# Changing a minibinder against an XdhC Rossmann domain

The target was an XdhC Rossmann domain-containing protein from Actinomycetes.

Target sequence: MTTGRRGRLAVMAASDHDPACDVAHGFSEAPPTERTLVAVFASPVAAHLLSYGADLRFRAVLVEPDPRRATEAGLDPAVEVVTSMPKLDTDTDVVVTDHHRDELGEVLRDALLHPARWIGVMGNPRHPGPHIEALAALGVPASEVERVHRPVGLNIGSRTPPEIAIATLAGLLADRNGRPGGFEF

Starting binder: GPSFAEIFYRYIDRFFDAIDRGDLRRARREAERLYRYVARNGEDAAAYRADFRYFRRNVRYYFLAAARRR

Co-folded model of the target and the binder:
């Protein structure tokens, strides 16, 4: 069923076409996107995340205050590298990939100044998050700190940087699409 | 006295300790204590709501996993 909006079929006869199946077989183009994926701090996870994000047609951006770290990360050529938080819009996901950096509070505060769709920091939510104290020290109100999500990604038992990156992107896609992820449909 | 964070993560630690032991009554009690603590301290809880939402979304999985081990 094609809707009358953005090329989808309207509510007429029920269609048994699966749009994902059509794309896999080359019968239709992938959906257009203005999606931006920002990884903060160079890391093996950030490098994989941005490479996979670029493959998924996200605009891939690394924010890394230390230019040497950005250079040494071996990033995909499609990745845009900046040293400070750029302007973010409602189609932007921000993933802080290292919560041990001294710049943690400042980069998160800068991200929170924008209407980003989603902001998260990697870390285990069973333990106090260093971002909470860092943001409080910068005077960020608790209501704004609440916008920072963790953990990041689907709970798939990820242990390696590429697995963590896959879990992260799958989680962001599920969240964007209003889906639970995993085996719950 | 202890901060909001100290109490909040203490309930979470006690919950998972109970889950790891298969003590489901204690696990339920600690989860209920956490929920009440957050409800009573809404202003202080604001910064921790992402961690709290994650806990709430996953709590049934923790119980299911523990029950399978029994």
């Amino acid at each position: 069923m094609t809707t009358g909006r953005r090329g989808r079929l309207a509510v007429m006869a029920a269609s048994d076409h699966d749009p994902a199946c059509d794309v896999a077989h080359g019968f239709s183009e992938a959906p257009p996107t203005e999606r931006t994926l920002v990884a903060v701090f160079a890391s093996p996870v950030a490098a994989h995340l941005l490479s996979y994000g670029a493959d998924l047609r996200f605009r891939a951006v690394l924010v890394e205050p230390d230019p040497r770290r950005a250079t040494e990360a071996g990033l995909d050529p499609a990745v845009e590298v900046v040293t400070s938080m750029p302007k973010l819009d409602t189609d932007t996901d921000v993933v802080v990939t290292d919560h041990h950096r001294d710049e943690l509070g400042e980069v998160l505060r800068d991200a929170l100044l924008h209407p980003a769709r989603w902001i998260g920091v990697m870390g285990n939510p069973r333990h106090p998050g260093p971002h909470i104290e860092a943001l409080a020290a910068l005077g960020v109100p608790a209501s704004e700190v609440e916008r920072v999500h963790r953990p990041v990604g689907l709970n798939i038992g990820s242990r390696t940087p590429p697995e963590i990156a896959i879990a992260t992107l799958a989680g962001l896609l599920a969240d964007r699409n209003g889906r639970p992820g995993g085996f719950e449909f | 006295g202890p901060s909001f964070a100290e109490i909040f993560y203490r309930y979470i630690d006690r919950f998972f300790d109970a889950i790891d032991r298969g003590d489901l009554r204690r696990a339920r009690r600690e989860a209920e204590r956490l929920y009440r603590y957050v409800a009573r301290n809404g202003e202080d809880a604001a910064a921790y709501r992402a961690d709290f939402r994650y806990f709430r979304r996953n709590v049934r999985y923790y119980f299911l996993a523990a029950a399978r081990r029994r």

Every structure and outcome here is a computed prediction, untested by experiment.

## 1. Y48I

The first candidate changed Y48, which rested on the target's I132 from the binder's third helix. The way I see it, Y48I was a large loss for predicted binding. No reliable pose emerged, perhaps because the shorter, branched isoleucine could not cover the same surface as the ring. The starting design remained the template.

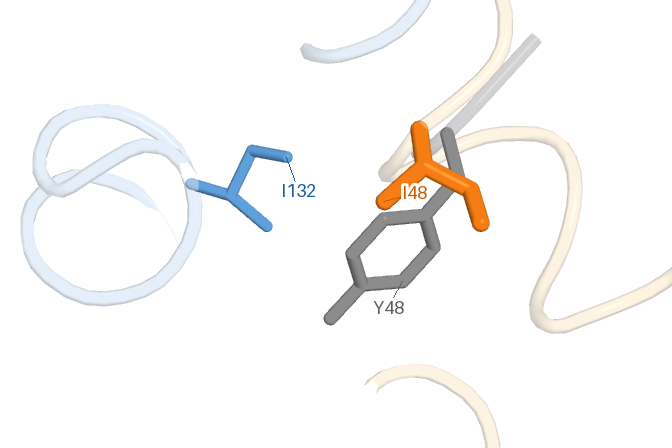
Y48I overlaid on the earlier pose near I132, with the old side chain gray, the new one orange and target residues blue. Each close-up shows one of several predicted models, with close polar atoms joined by dashes; the text goes by what most predictions agree on, which may be fewer bonds.

## 2. F16Y

F16, in the binder's first helix, lay against the target's R126. On a quick pass, F16Y seemed to help predicted binding. Tyrosine kept that contact, while the binder's D13 and D17 gained salt bridges to R126 and its A50 met the target's E146. A more polar ring may suit these charged surroundings. This became the template.

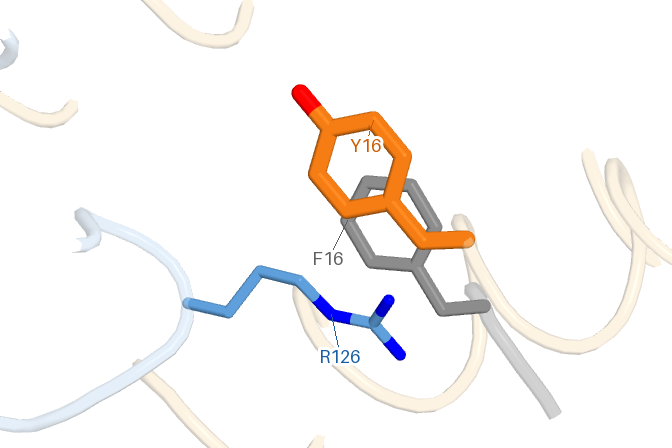
F16Y beside the target's R126.

## 3. Y16E and A46W

Y16E replaced the ring against the target's R126, and A46W enlarged a third-helix residue that grazed the target's A142 and E146. Compared with the template, the pair produced much looser predicted binding. There was no dependable pose. Glutamate may have been a poor substitute for a flat ring despite its complementary charge, though this candidate could not separate the changes.

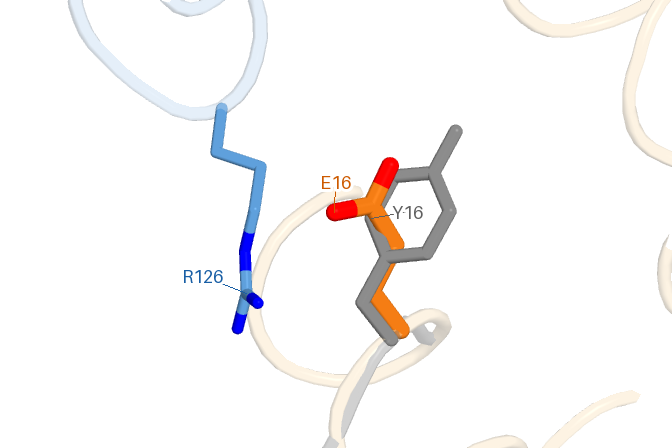
Y16E overlaid on the earlier pose beside the target's R126.

## 4. Y54L

The binder's Y54, in helix three, sat against the target's loop prolines P125 and P151. I read Y54L as a large loss for modelled binding. The binder found no convincing placement. Aromatic rings stack well on proline, and leucine probably could not reproduce that fit.

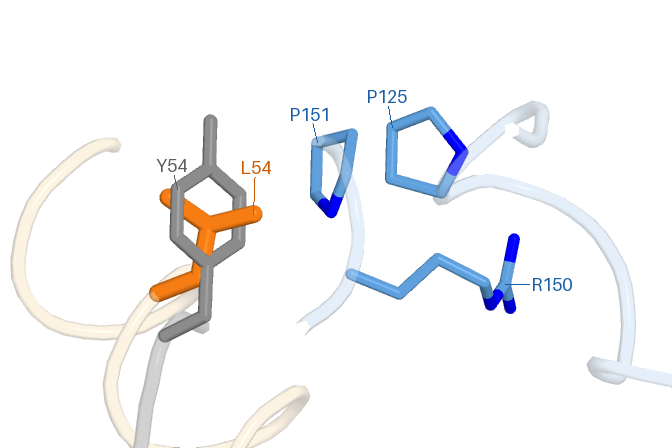
Y54L with the target's P125, R150 and P151.

## 5. Y9W

Y9, in the binder's first helix, lined the target's R126, H127 and P128 and hydrogen-bonded to its R150. At a glance, Y9W seemed to hurt predicted binding. Tryptophan kept the loop contacts but lost the hydrogen bond, the pose shifted, and the binder's A50 left the target's E146. The larger ring may have fitted this template awkwardly.

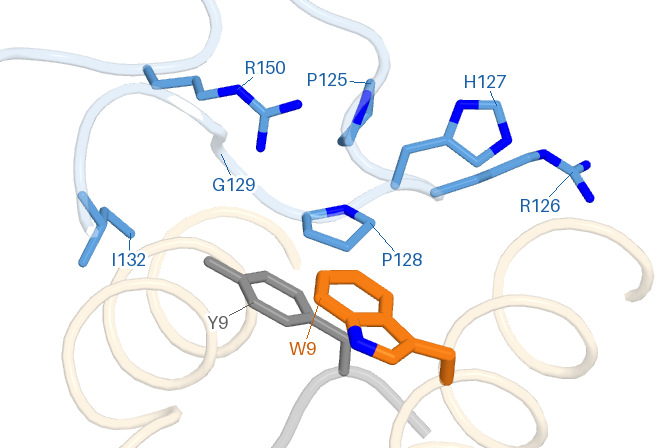
Y9W with the target's P125–G129 loop, I132 and R150.

## 6. D17E and D20W

Both changes fell in the binder's first helix, where D17 formed a salt bridge with the target's R126 and D20 only brushed it. Against the template, D17E with D20W gave far weaker predicted binding. No trustworthy pose remained. Lengthening one acid and replacing another with a bulky ring may have upset the arrangement around the arginine.

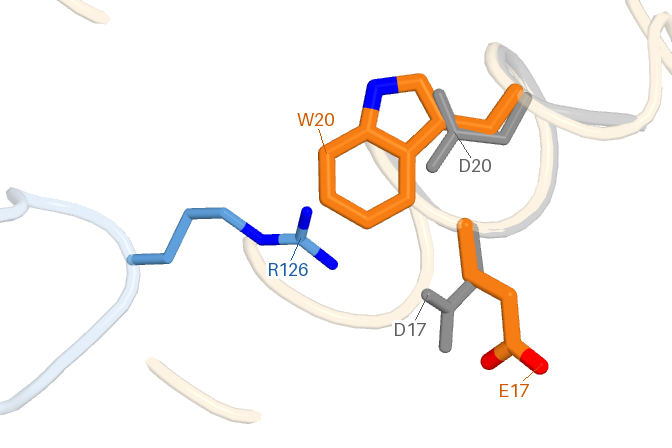
D17E and D20W overlaid on the earlier pose near the target's R126.

## 7. D20M and R57K

D20M changed the binder's same marginal neighbor of target R126, while R57K changed a third-helix residue with no consistent target contact. To my eye, the pair was a large loss for expected binding. The pose became uncertain, which such sparse contacts do not explain. Removing the acid at position 20 was common to this candidate and the previous one, but was never tested alone.

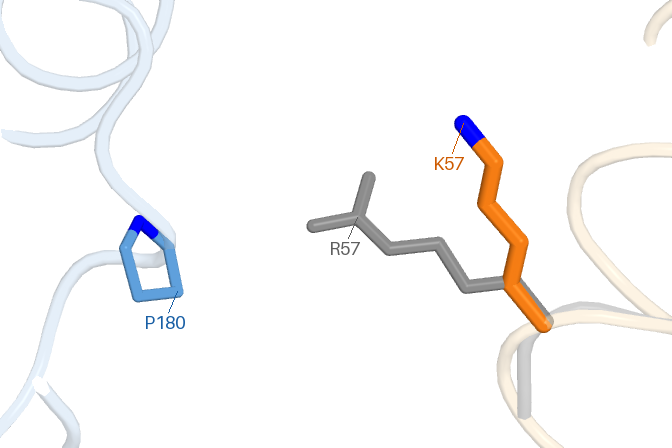
R57K overlaid on the earlier pose near the target's P180.

## 8. I12Y

The binder's I12 leaned on the target's R126 from helix one. On a first look, I12Y seemed to hurt predicted binding badly. No reliable complex formed, possibly because tyrosine crowded a space suited to a compact hydrophobic side chain.

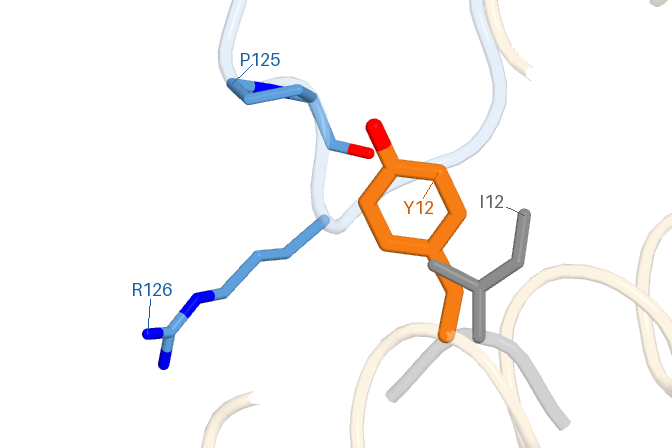
I12Y near the target's P125 and R126.

## 9. D51E

D51, in the binder's third helix, touched the target's R150 and formed a salt bridge with it. Compared with the template, D51E produced tighter predicted binding.

Glutamate kept both interactions, and hydrogen bonds appeared elsewhere: from binder Y9 and Y54 to the backbones of target G129 and G153, respectively, and from binder N58 to target N155. The binder's A50 and R53 lost their contacts with target E146. The extra methylene probably let the binder settle differently while holding the same charge pair. This became the template.

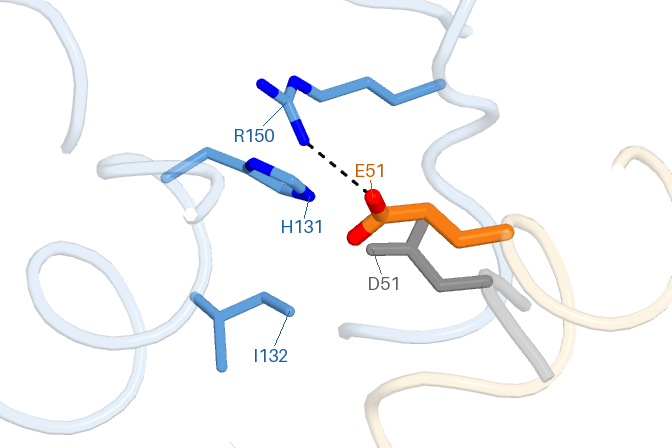
D51E with the target's H131, I132 and R150.

## 10. Y9W

Y9W was tried on the new template, where the binder's Y9 touched target H127 and P128 and hydrogen-bonded to the G129 backbone. As I see it, this was a large loss for predicted binding. No credible pose emerged. In this setting, the larger ring may have lacked room or failed to replace the hydroxyl's bond.

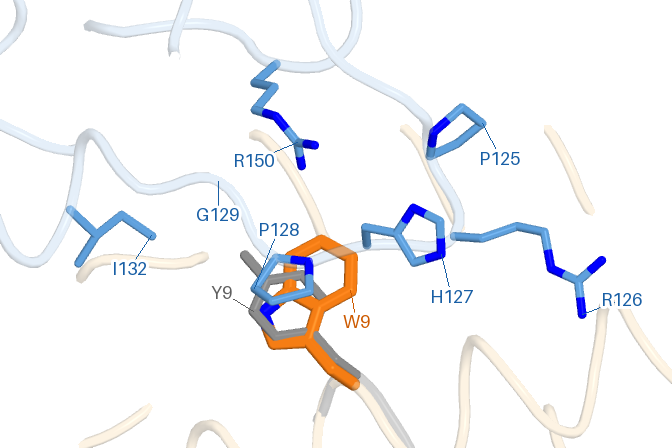
Y9W beside the target's P125–G129 loop, I132 and R150.

## 11. A47P and A50P

In the binder's third helix, A47 touched target V145, while A50 skimmed target E146 and V148 through R150. On a quick pass, A47P with A50P seemed to help modelled binding.

The binder's P47 reached I132, A142 and V145, and its P50 nestled against E146 and V148. Proline often disrupts helices, but near the start of one it can be tolerated, and here the rings plausibly added nonpolar contact. Neither change was isolated, and both entered the template.

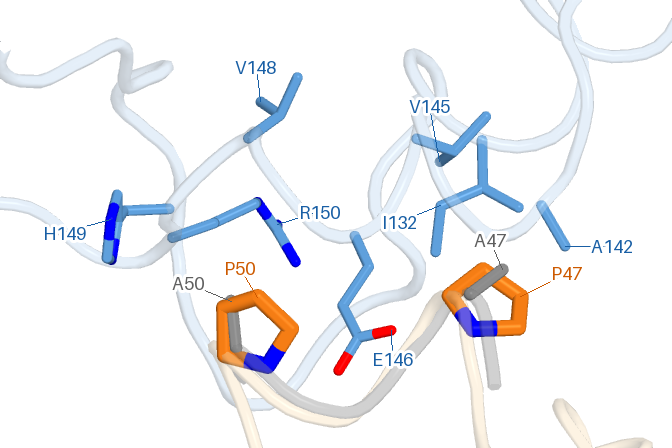
A47P and A50P with the target's I132, A142, V145, E146 and V148–R150.

## 12. Y9F and R53A

Y9F removed the binder hydroxyl bonded to the target's G129 backbone. R53A shortened a third-helix arginine that, in this template, again paired with target E146. Together they produced looser predicted binding than the template.

The binder's F9 touched target P125 through P128 without the hydrogen bond, its A53 made no lasting contact, and its P47 left target V145. Either missing polar interaction could have contributed.

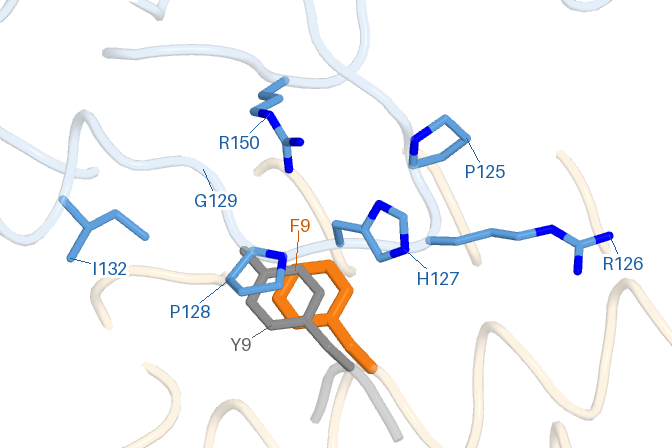
Y9F with the target's P125–G129 loop, I132 and R150.

## 13. N58H

The binder's N58, farther along helix three, hydrogen-bonded to the target's N155. I took N58H as a loss for predicted binding. Histidine hardly reached N155, suggesting that its ring could not match the small amide's bonding geometry.

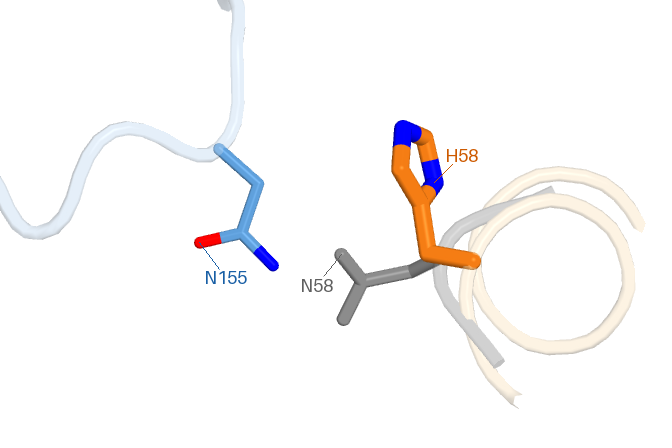
N58H beside the target's N155.

## 14. A46W

This time A46W came alone, at the binder position that grazed target A142 and E146. At a glance, it seemed neutral for predicted binding. Tryptophan covered target A142, S143 and E146 and hydrogen-bonded to E146, yet these contacts brought no clear gain, so the template stayed. Its tolerance here points toward Y16E as the trouble in candidate 3, although the templates differed.

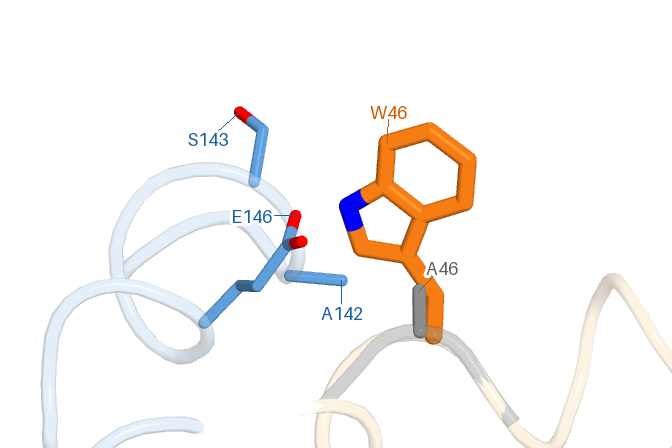
A46W with the target's A142, S143 and E146.

## 15. Y54N and N58K

The binder's Y54 touched target P151 and bonded to the G153 backbone, while its N58 bonded to target N155. Relative to the template, Y54N with N58K produced much weaker predicted binding.

The binder's N54 still met P151, but both hydrogen bonds vanished, and its P50 left target V148. The result matched earlier losses at each position, without showing which change cost more.

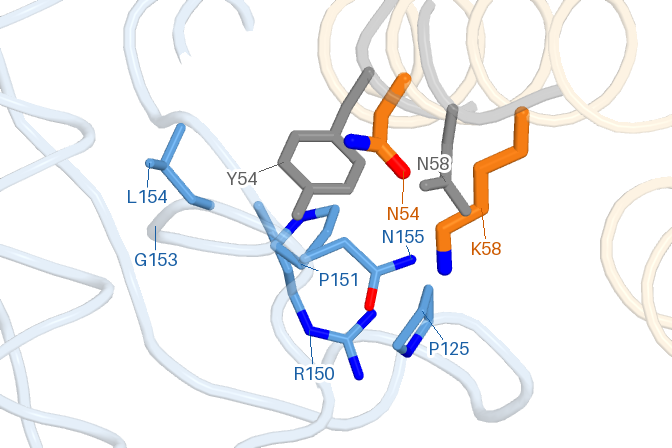
Y54N and N58K with the target's P125, R150, P151 and G153–N155.

## 16. D13N

D13, in the binder's first helix, formed a salt bridge with target R126. The way I see it, D13N was a non-event for predicted binding. Asparagine lay against R126 and hydrogen-bonded to its side chain and backbone, while binder Y9 lost its bond to target G129. The new bonds may have offset the losses. The template was unchanged.

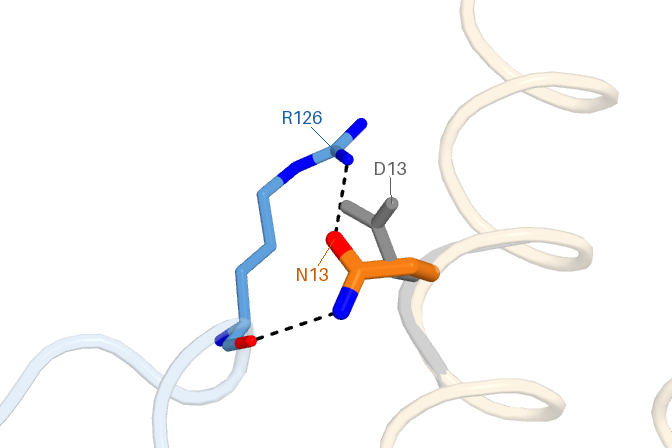
D13N beside the target's R126.

## 17. Y9W and A46R

Y9W replaced the binder tyrosine touching target H127, P128 and the G129 backbone, while A46R replaced the alanine near target A142 and E146. On a quick pass, the pair seemed to help predicted binding.

The binder's W9 lay along target R126 through P128, and its R46 covered target A142, S143 and E146, forming a salt bridge with E146. Binder Y54 gained contact with target P125 and binder Y61 with target N155, while binder D13 lost its bridge to R126.

Arginine's charge suits that acidic spot, and Y9W alone had hurt twice, so crediting A46R is tempting. But it was never isolated, and the added prolines could have altered how tryptophan fitted. Both changes were kept.

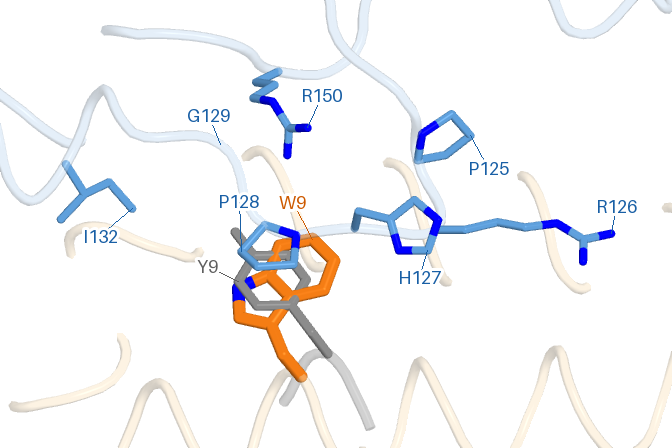
Y9W against the target's P125–G129 loop, I132 and R150.

## What the predictions favor

Candidate 17 was the best overall, carrying Y9W, F16Y, A46R, A47P, A50P and D51E. Its modelled interface was confident and its predicted binding far better than the start's.

Final binder: GPSFAEIFWRYIDRFYDAIDRGDLRRARREAERLYRYVARNGEDARPYRPEFRYFRRNVRYYFLAAARRR

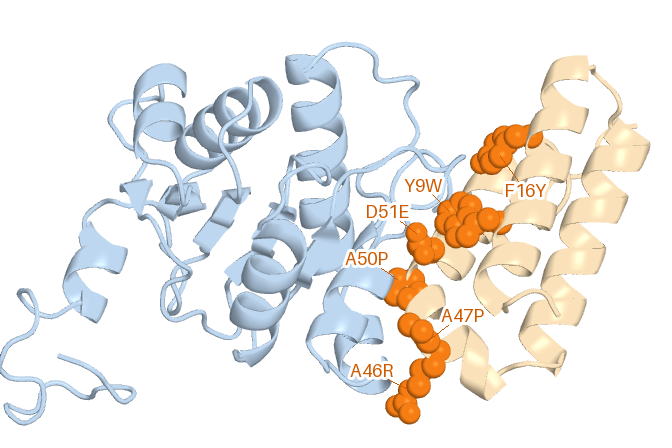
The final complex, with the target pale blue, the binder pale orange and side chains that differ from the start as orange spheres.

Along the target's R126–P128 loop, the predictions favored an aromatic ring at binder position 9, compact isoleucine at 12 and tyrosine at 16, with acids nearby. The binder's D20 paired with R126 in the final model, while position 13 tolerated a neutral amide.

On the binder's third helix, they favored the P47 and P50 pair and Y48 against the nonpolar surface of target I132, A142, V145 and V148. Glutamate at 51 suited target R150, tyrosine at 54 suited the target's prolines and G153 backbone, and asparagine at 58 suited target N155. The final binder also set R46 and R49 against target E146, and R60 against target E184.

The predictions argued against removing the binder's rings at 48 and 54, enlarging 12 or replacing N58. Losing the ring at 16 or the acid at 20 looked risky too, though only in paired changes. Tryptophan at 9 called for caution, since it was favored only alongside R46 and the prolines.